A nanobody against thiamine-phosphate synthase

Our target is thiamine-phosphate synthase from Chloroflexota, an enzyme of vitamin B1 biosynthesis. The site combines loop residues, including phenylalanine and prolines, with helical positions that carry lysines and an aspartate.

The target sequence, possibly one domain of the protein: MKIQGIYLIIDPTLTNNRSIFDIASWALSGGVSVIQYRDKISDRSEFLENSFQLKEICDSAEIPFIVNDAVDVALLTNSYGVHLGQSDLPIDYARQILSSDQIVGLSNDGMEQAKESEHKGSDYVAVGAVFPTRSLGKSSRIPVGLKKLEQIVNRMLIPVVAIGGISEDNLYDVRKTGVASACIVSDITLSESPENKVKNLRKIWFDY

The starting nanobody: EVQLVESGGGLVQAGGSLRLSCVASGIGADTDDMAWYRQPPGNERDWVATIIGSSINYADSVKGRFTVSRDNAKNTLYLQMNSLEPEDTATYYCWDDFYEIWGQGTLVTVSS

A model of the two together, with the target as the first chain:
């Protein structure tokens, strides 16, 4: 297993009134390469229970399962790894809790953060937002863009995952930058058919 | 060394149209990852539109009325503004995302 291809984040606020488990199963049937669970609304007990179920689904398809933020849940579920933001538990402390074979990914919004994440021993760097998104950020937030993303890819010795505003319409441009993986959220999770959407995304990604 | 120069601003009546240009010059200049912003009198600079690769995104307030395009041969970014409203009155700036530079701006005044 490795971090590559189409990377999906499942978020219970972005399901179009469908269960996160159905979305995971459909995306896996479409051939998604990585699934992360991100849940900012459930309590920790529910997050843990959902993570066990999602892990089971991903394991049956032999796909990496990544837990967002919660290092304790990543340990307890024996997930493939954990994804951390800049304000989450620092990677050194996460390593003390995790099993030695669990991976850690870090979020970055530019070259300097990405270089620091690599220096601190991140297993992959997520870089974004590449395109403008519907995030609730400040009005002056500027997306990373494709030229800076490509520059980061050329500098990094570890996999780069592109995130933020990625859809079927722009995935080809993202693929051209040489990223290892493209993270796509609402274009898949809000689609009428997540399975078919992932099949289309895979065609763009792998026919490149 | 890269410079951005906006032009095409002026006075126009409400309901009218105007096309702004942003010429990128200097070694390494291109129009690959760029944006338009505007600063209404006495207010903060507001995002208008972004073009990154083939992806174009618009602020809700201008969607359907404004169109971004580029001419790579001339290193020029365009903003076509239709159905102008007095609230569109502002100094318009182009922004280069890679070099992180602003142009000097061009004033658009929409009269009622």
């Amino acid at each position: 297993m490795k971090i590559q291809g189409i990377y999906l984040i499942i978020d219970p606020t972005l399901t179009n009134n469908r269960s996160i488990f159905d979305i995971a199963s459909w995306a896996l049937s479409g051939g998604v390469s990585v699934i992360q669970y991100r849940d900012k609304i459930s309590d920790r007990s529910e997050f843990l229970e959902n993570s066990f179920q999602l892990k089971e689904i991903c394991d049956s398809a032999e796909i990496p399962f990544i837990v967002n933020d919660a290092v304790d849940v990543a340990l307890l579920t024996n997930s493939y790894g954990v994804h951390l933001g800049q304000s989450d538990l620092p990677i050194d402390y996460a390593r003390q809790i995790l099993s030695s074979d669990q991976i850690v990914g870090l979020s970055n919004d530019g070259m300097e953060q990405a270089k620091e994440s690599e220096h601190k021993g991140s297993d992959y760097v997520a870089v974004g937002a590449v395109f403008p998104t519907r995030s609730l950020g400040k009005s002056s937030r500027i997306p990373v863009g494709l030229k800076k993303l490509e520059q980061i890819v050329n500098r990094m010795l570890i996999p780069v995952v592109a995130i933020g505003g990625i859809s079927e319409d722009n995935l080809y441009d993202v693929r051209k930058t040489g990223v290892a993986s493209a993270c796509i959220v609402s274009d898949i999770t809000l689609s009428e058919s997540p399975e078919n959407k992932v099949k289309n995304l895979r065609k763009i990604w792998f026919d490149y | 060394e890269v410079q951005l120069v906006e032009s095409g601003g002026g006075l126009v009546q409400a309901g009218g149209s105007l096309r702004l240009s942003c010429v990128a010059s200097g070694i390494g200049a291109d129009t690959d990852d760029m944006a338009w912003y505007r600063q209404p009198p006495g207010n903060e600079r507001d995002w208008v539109a972004t073009i990154i690769g083939s992806s174009i995104n618009y602020a809700d307030s201008v969607k359907g009325r404004f169109t971004v395009s580029r001419d790579n041969a001339k290193n020029t970014l365009y903003l076509q503004m239709n159905s102008l409203e007095p609230e569109d009155t502002a100094t318009y700036y182009c922004w280069d995302d890679f070099y992180e530079i602003w142009g000097q701006g061009t004033l658009v005044t929409v009269s009622s």

Every structure and binding outcome here comes from prediction, with nothing measured. Numbering runs sequentially along each chain, without an antibody scheme.

At the start, the binder's CDR1 gathers around target Lys147, its CDR2 covers target Phe131, Pro132 and Leu146, and its CDR3 reaches target Lys148. Each variant is made from the best design so far and compared with it.

We begin with Ile52→Phe + Ser54→Asn, which is flagged for a large predicted loss of affinity. In CDR2, binder Ile52 rests against target Phe131, Pro143, Gly145 and Leu146, while binder Ser54 hydrogen-bonds to target Asp173. The variant has no reliable pose, so we can only suspect crowding by the ring or disrupted hydrogen bonding.

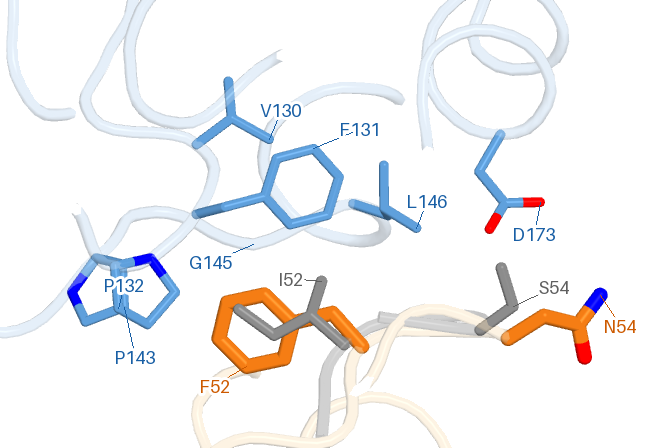
Ile52→Phe + Ser54→Asn near target Phe131, Leu146 and Asp173, with old side chains gray, new ones orange and target residues blue. Here and below, any dashes link polar atoms that lie close in one sampled model; the text counts only contacts that most of the models share.

Ile52→His + Ser55→Asn yields a much looser predicted binder. Both original residues touch target Phe131, and the variant cannot be placed confidently. A polar imidazole may suit this oily patch poorly, though Asn55 could also be responsible.

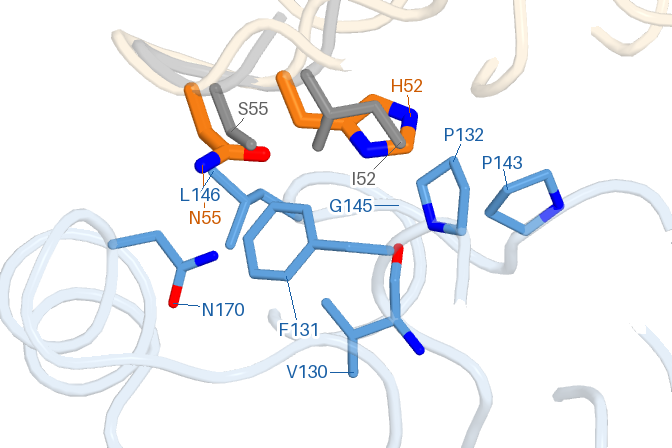
Ile52→His + Ser55→Asn beside target Phe131, Pro132 and Asn170.

With Asp33→Asn + Gly53→Val, the binder likely ranks far below the best design so far. Binder Asp33, in CDR1, hydrogen-bonds to the backbone of target Leu146 and Lys147, and binder Gly53 just grazes target Leu146 and Asp173. No dependable pose emerges. Backbone NH groups are good partners for a carboxylate, so a neutral amide may hold them less well.

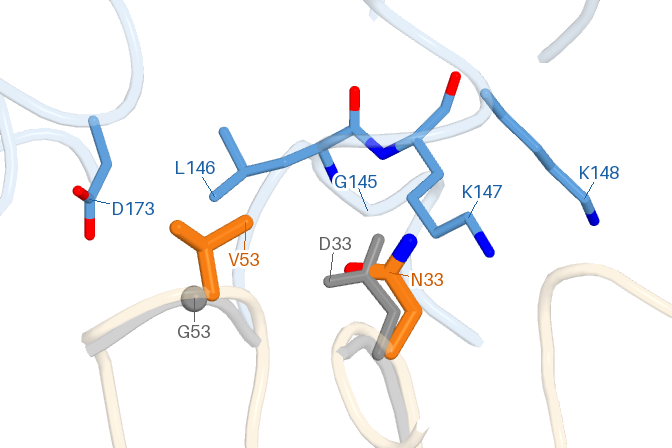
Asp33→Asn + Gly53→Val laid onto the earlier design's pose, near target Leu146, Lys147 and Asp173.

For Asp33→Glu + Thr50→Leu, predicted affinity comes out far behind. Binder Glu33 preserves the backbone hydrogen bonds. Binder Leu50 keeps threonine's contact with target Pro132 and adds Pro143, but the binder's framework Trp47 loses Pro132. Perhaps the larger leucine displaces its neighbor, although the mutations are not tested apart.

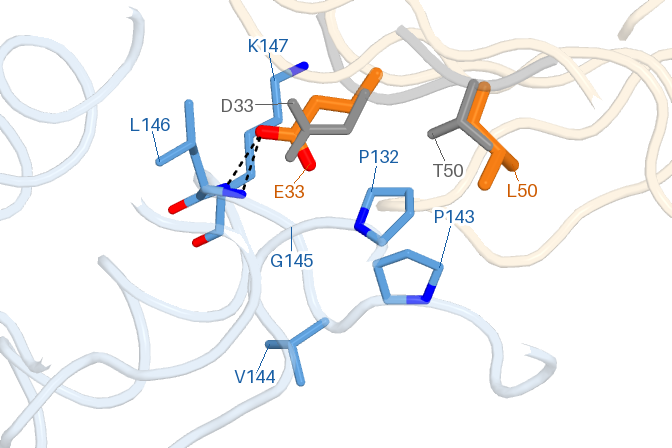
Ile52 aside, Asp33→Glu + Thr50→Leu is shown with target Pro132, Pro143, Leu146 and Lys147.

For Ile52→Val + Ser54→Ile, the prediction is greatly weakened binding, with no trustworthy pose. Valine shortens the side chain facing target Phe131 and Leu146, and isoleucine removes a hydroxyl beside target Asp173. Either could be costly.

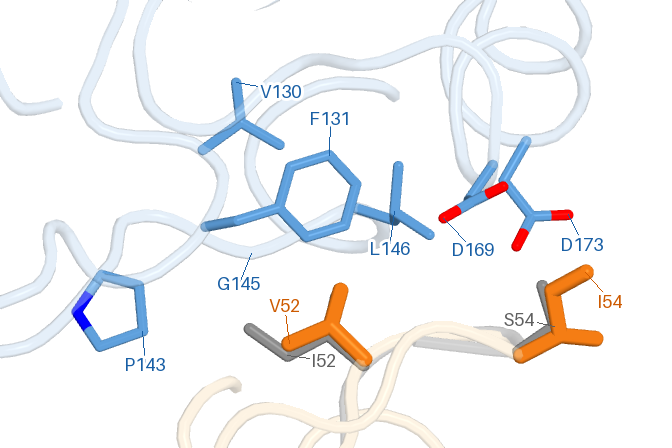
Ile52→Val + Ser54→Ile near target Phe131, Leu146 and Asp173.

Now we make Asp32→Ser + Phe98→Asn, and predicted binding declines. Binder Asp32 touched target Lys147, whereas serine has no steady partner. In CDR3, binder Phe98 lay across target Lys147, Lys148 and Gln151, but asparagine reaches only Lys147. Binder Asp30 also loses its salt bridge to Lys147. New contacts, from binder Asp60 to target Arg134 and binder Asp97 to target Lys148, apparently cannot compensate.

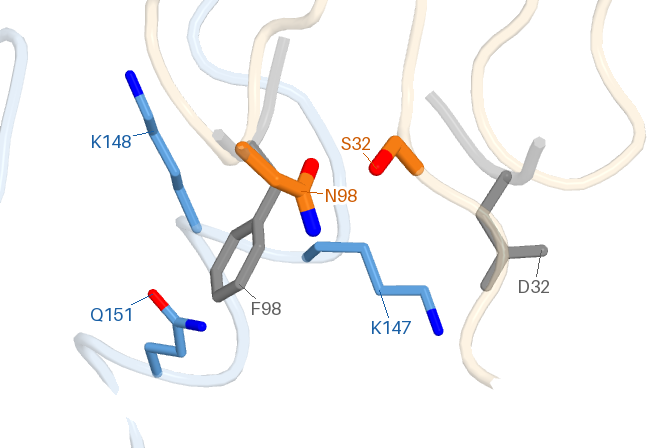
Asp32→Ser + Phe98→Asn with target Lys147, Lys148 and Gln151.

Asp97→Pro + Glu100→Pro is flagged as making little predicted difference. Binder residue 97 hydrogen-bonds to target Lys148 through its backbone, and proline keeps that bond. Binder Pro100 gives up glutamate's salt bridge to Lys148, while the bridge from binder Asp60 to target Arg134 appears again. The lost bridge may be dispensable, or simply offset.

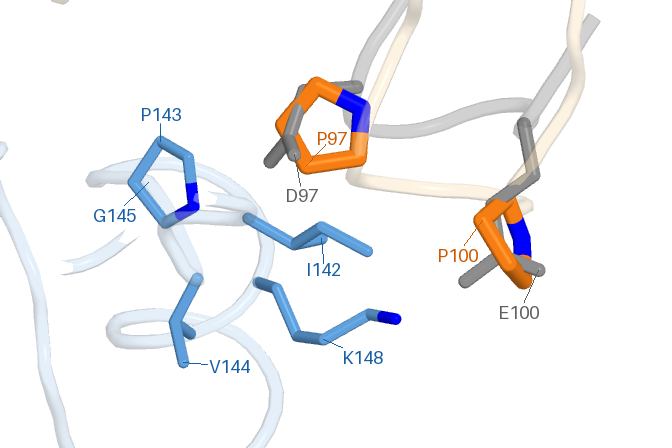
Asp97→Pro + Glu100→Pro near target Pro143 and Lys148.

Thr31→Leu + Asn57→His yields a tighter predicted binder, and we carry both forward. Binder residue 31 makes no steady contact before or after. Binder His57 touches target Pro132 as asparagine did, and its ring may cover proline better. The Asp60 bridge to target Arg134 forms too, but it also accompanied a decline and a tie. These contacts do not clearly explain the gain.

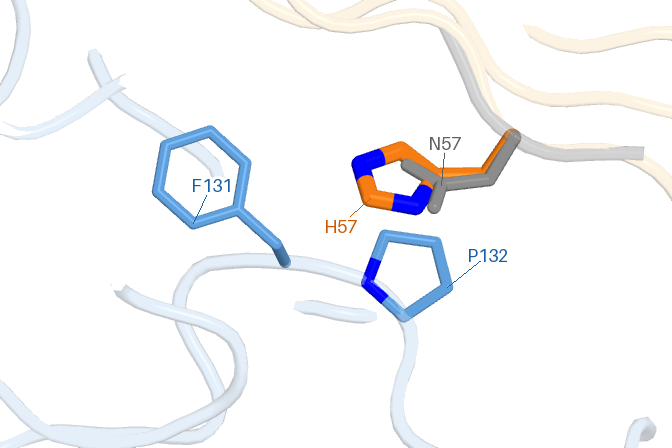
Asn57→His beside target Phe131 and Pro132.

With Asp33→Ser + Gly53→Ala, the binder likely ranks far lower, and its pose is uncertain. Serine is uncharged and may be too short to reach the backbone of target Leu146 and Lys147 as aspartate does. We cannot separate that from the methyl added at binder position 53.

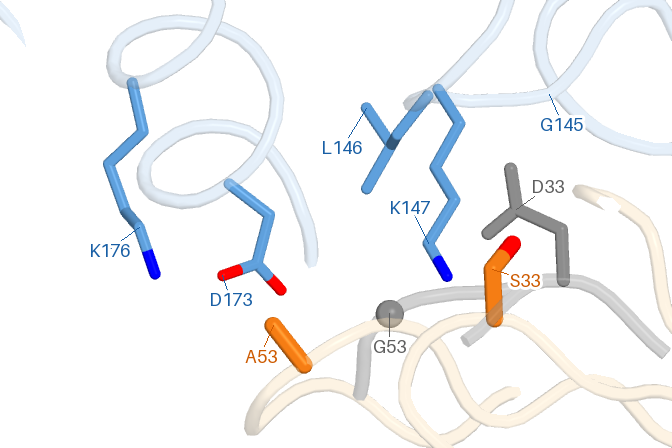
Asp33→Ser + Gly53→Ala near target Leu146, Lys147 and Asp173.

The computed affinity of Ile52→Met + Gly53→Ser comes out far behind, again without a credible pose. Methionine is hydrophobic but flexible, and may fit against target Phe131 and Leu146 less snugly than branched isoleucine. The serine beside target Asp173 may also contribute.

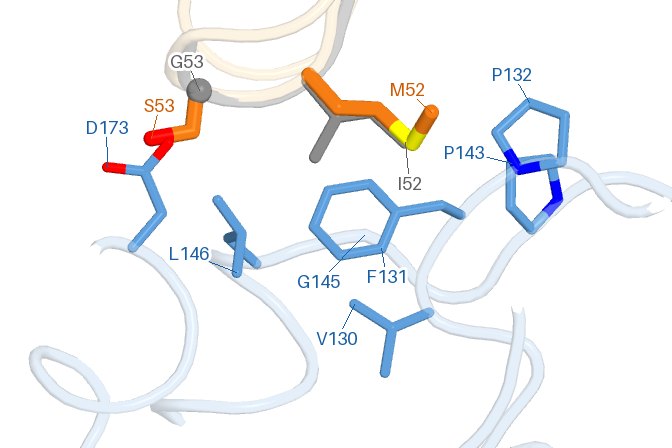
Ile52→Met + Gly53→Ser laid onto the earlier design's pose, near target Phe131, Leu146 and Asp173.

For Gly53→Leu + Ser55→Val, the prediction is much weaker binding, with no settled placement. Binder Gly53 sat beside target Asp173 and binder Ser55 against target Phe131. Both replacements are nonpolar, which may be unwelcome along an edge that includes target Asn170 and Asp173.

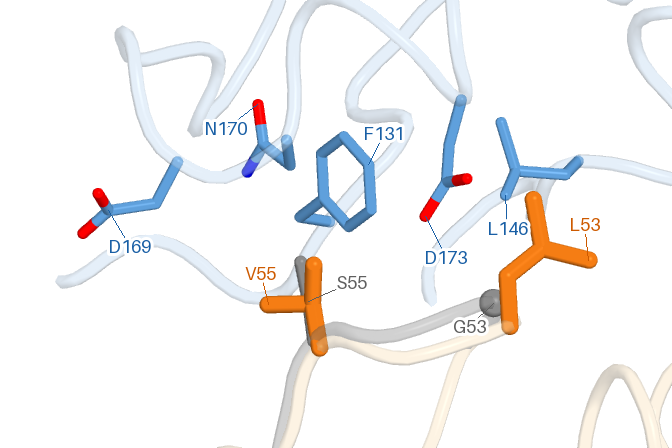
Gly53→Leu + Ser55→Val laid onto the earlier design's pose, near target Phe131, Asn170 and Asp173.

Next we make Asp33→Glu + Gly53→Arg. Predicted binding improves, and this becomes the best design so far. Binder Glu33 keeps the backbone hydrogen bonds and lies against target Gly145, Leu146 and Lys147. Binder Arg53 presses against target Leu146 and Asp173, where glycine hardly reached. Its positive charge may suit that aspartate, despite target Lys176 nearby, which could distinguish it from the neutral replacements.

The surrounding CDR2 contacts shift. Binder Ser55 gains a hydrogen bond to target Asn170 and His57 reaches target Phe131, while Ile52 leaves target Gly145 and Ser54 loses its backbone bond to target Asp173. Glu33 also appeared in a losing variant, so its effect may depend on its company, and credit belongs to the pair.

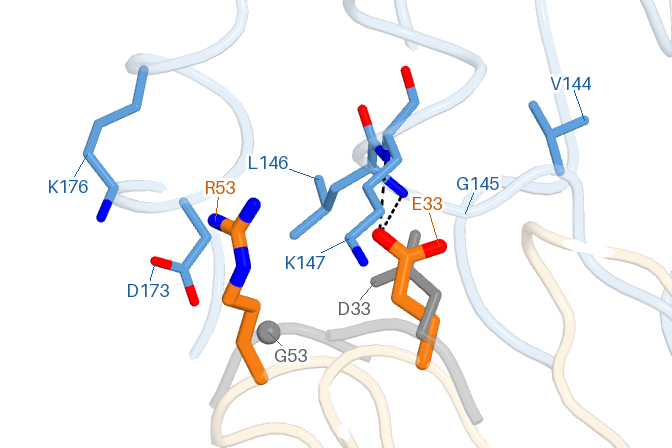
Asp33→Glu + Gly53→Arg with target Leu146, Lys147, Asp173 and Lys176.

Asp30→Ser + His57→Leu is flagged for a large predicted loss, and no convincing pose is found. Serine cannot form binder Asp30's salt bridge to target Lys147, and leucine removes the ring lying against target Phe131 and Pro132. Either loss might explain the result.

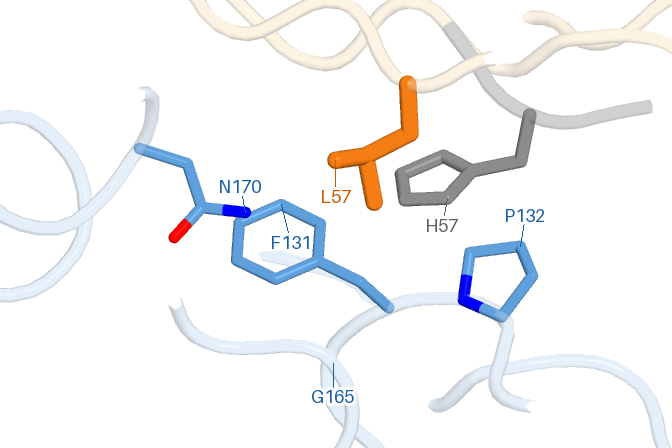
His57→Leu near target Phe131, Pro132 and Asn170.

Thr50→Val + Asp97→Ile yields a tighter predicted binder, and both mutations stay. The contacts are unchanged: binder residue 50 touches target Pro132, while binder residue 97 touches target Pro143 and keeps its backbone bond to target Lys148. The likely benefit is chemical, since nonpolar side chains now face the prolines. Valine, unlike leucine, also preserves threonine's size.

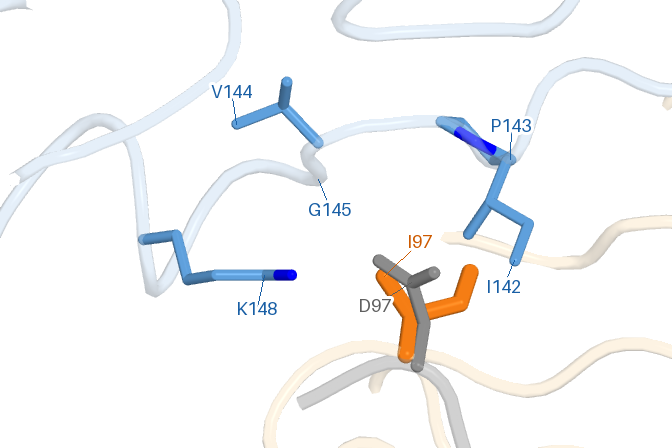
Asp97→Ile near target Ile142, Pro143 and Lys148.

With Val50→Thr + Ile52→Leu, the binder likely ranks below the best design so far. Binder Thr50 still meets target Pro132. Binder Leu52 keeps target Phe131 but trades Leu146 for Gly145. Hydrogen bonds from binder Ser55 to target Asn170 and binder Ile97 to target Lys148 disappear. Altered branching may shift the fit, though the restored hydroxyl could share the blame.

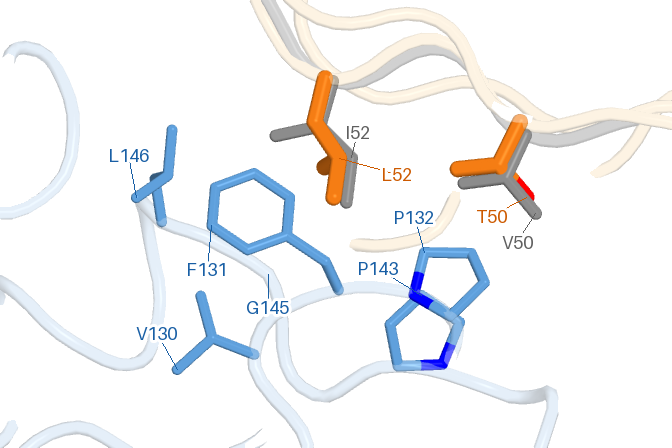
Val50→Thr + Ile52→Leu with target Phe131, Pro132, Gly145 and Leu146.

The best design overall therefore carries Thr31→Leu + Asp33→Glu + Thr50→Val + Gly53→Arg + Asn57→His + Asp97→Ile. It has a confidently modelled interface and is predicted to bind far better than the start.

Its sequence: EVQLVESGGGLVQAGGSLRLSCVASGIGADLDEMAWYRQPPGNERDWVAVIIRSSIHYADSVKGRFTVSRDNAKNTLYLQMNSLEPEDTATYYCWDIFYEIWGQGTLVTVSS

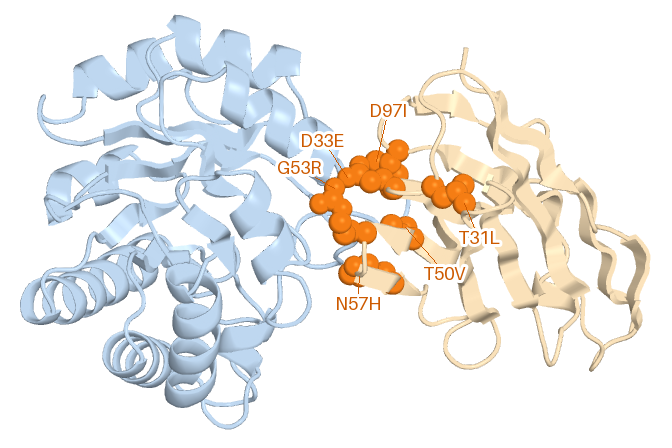
The final complex, with the target pale blue, the binder pale orange and side chains that differ from the start as orange spheres.

So what does this target want? Remembering that the mutations came in pairs, the predictions favor a fitted hydrophobic center: binder Ile52 against target Phe131 and Leu146, Val50 and the His57 ring against target Pro132, and Ile97 against target Pro143. Around target Lys147, they favor acids at binder positions 30, 32 and 33, with position 33 bonding to the backbone, and an aromatic at 98. Toward target Asp173 and Asn170, they favor binder Arg53, together with Glu33, and small hydroxyls at 54 and 55.

The predictions argue against replacing binder Ile52, even conservatively, neutralizing the CDR1 acids, putting leucine at 50, or placing a neutral side chain at 53. Binder Glu100 looks more negotiable.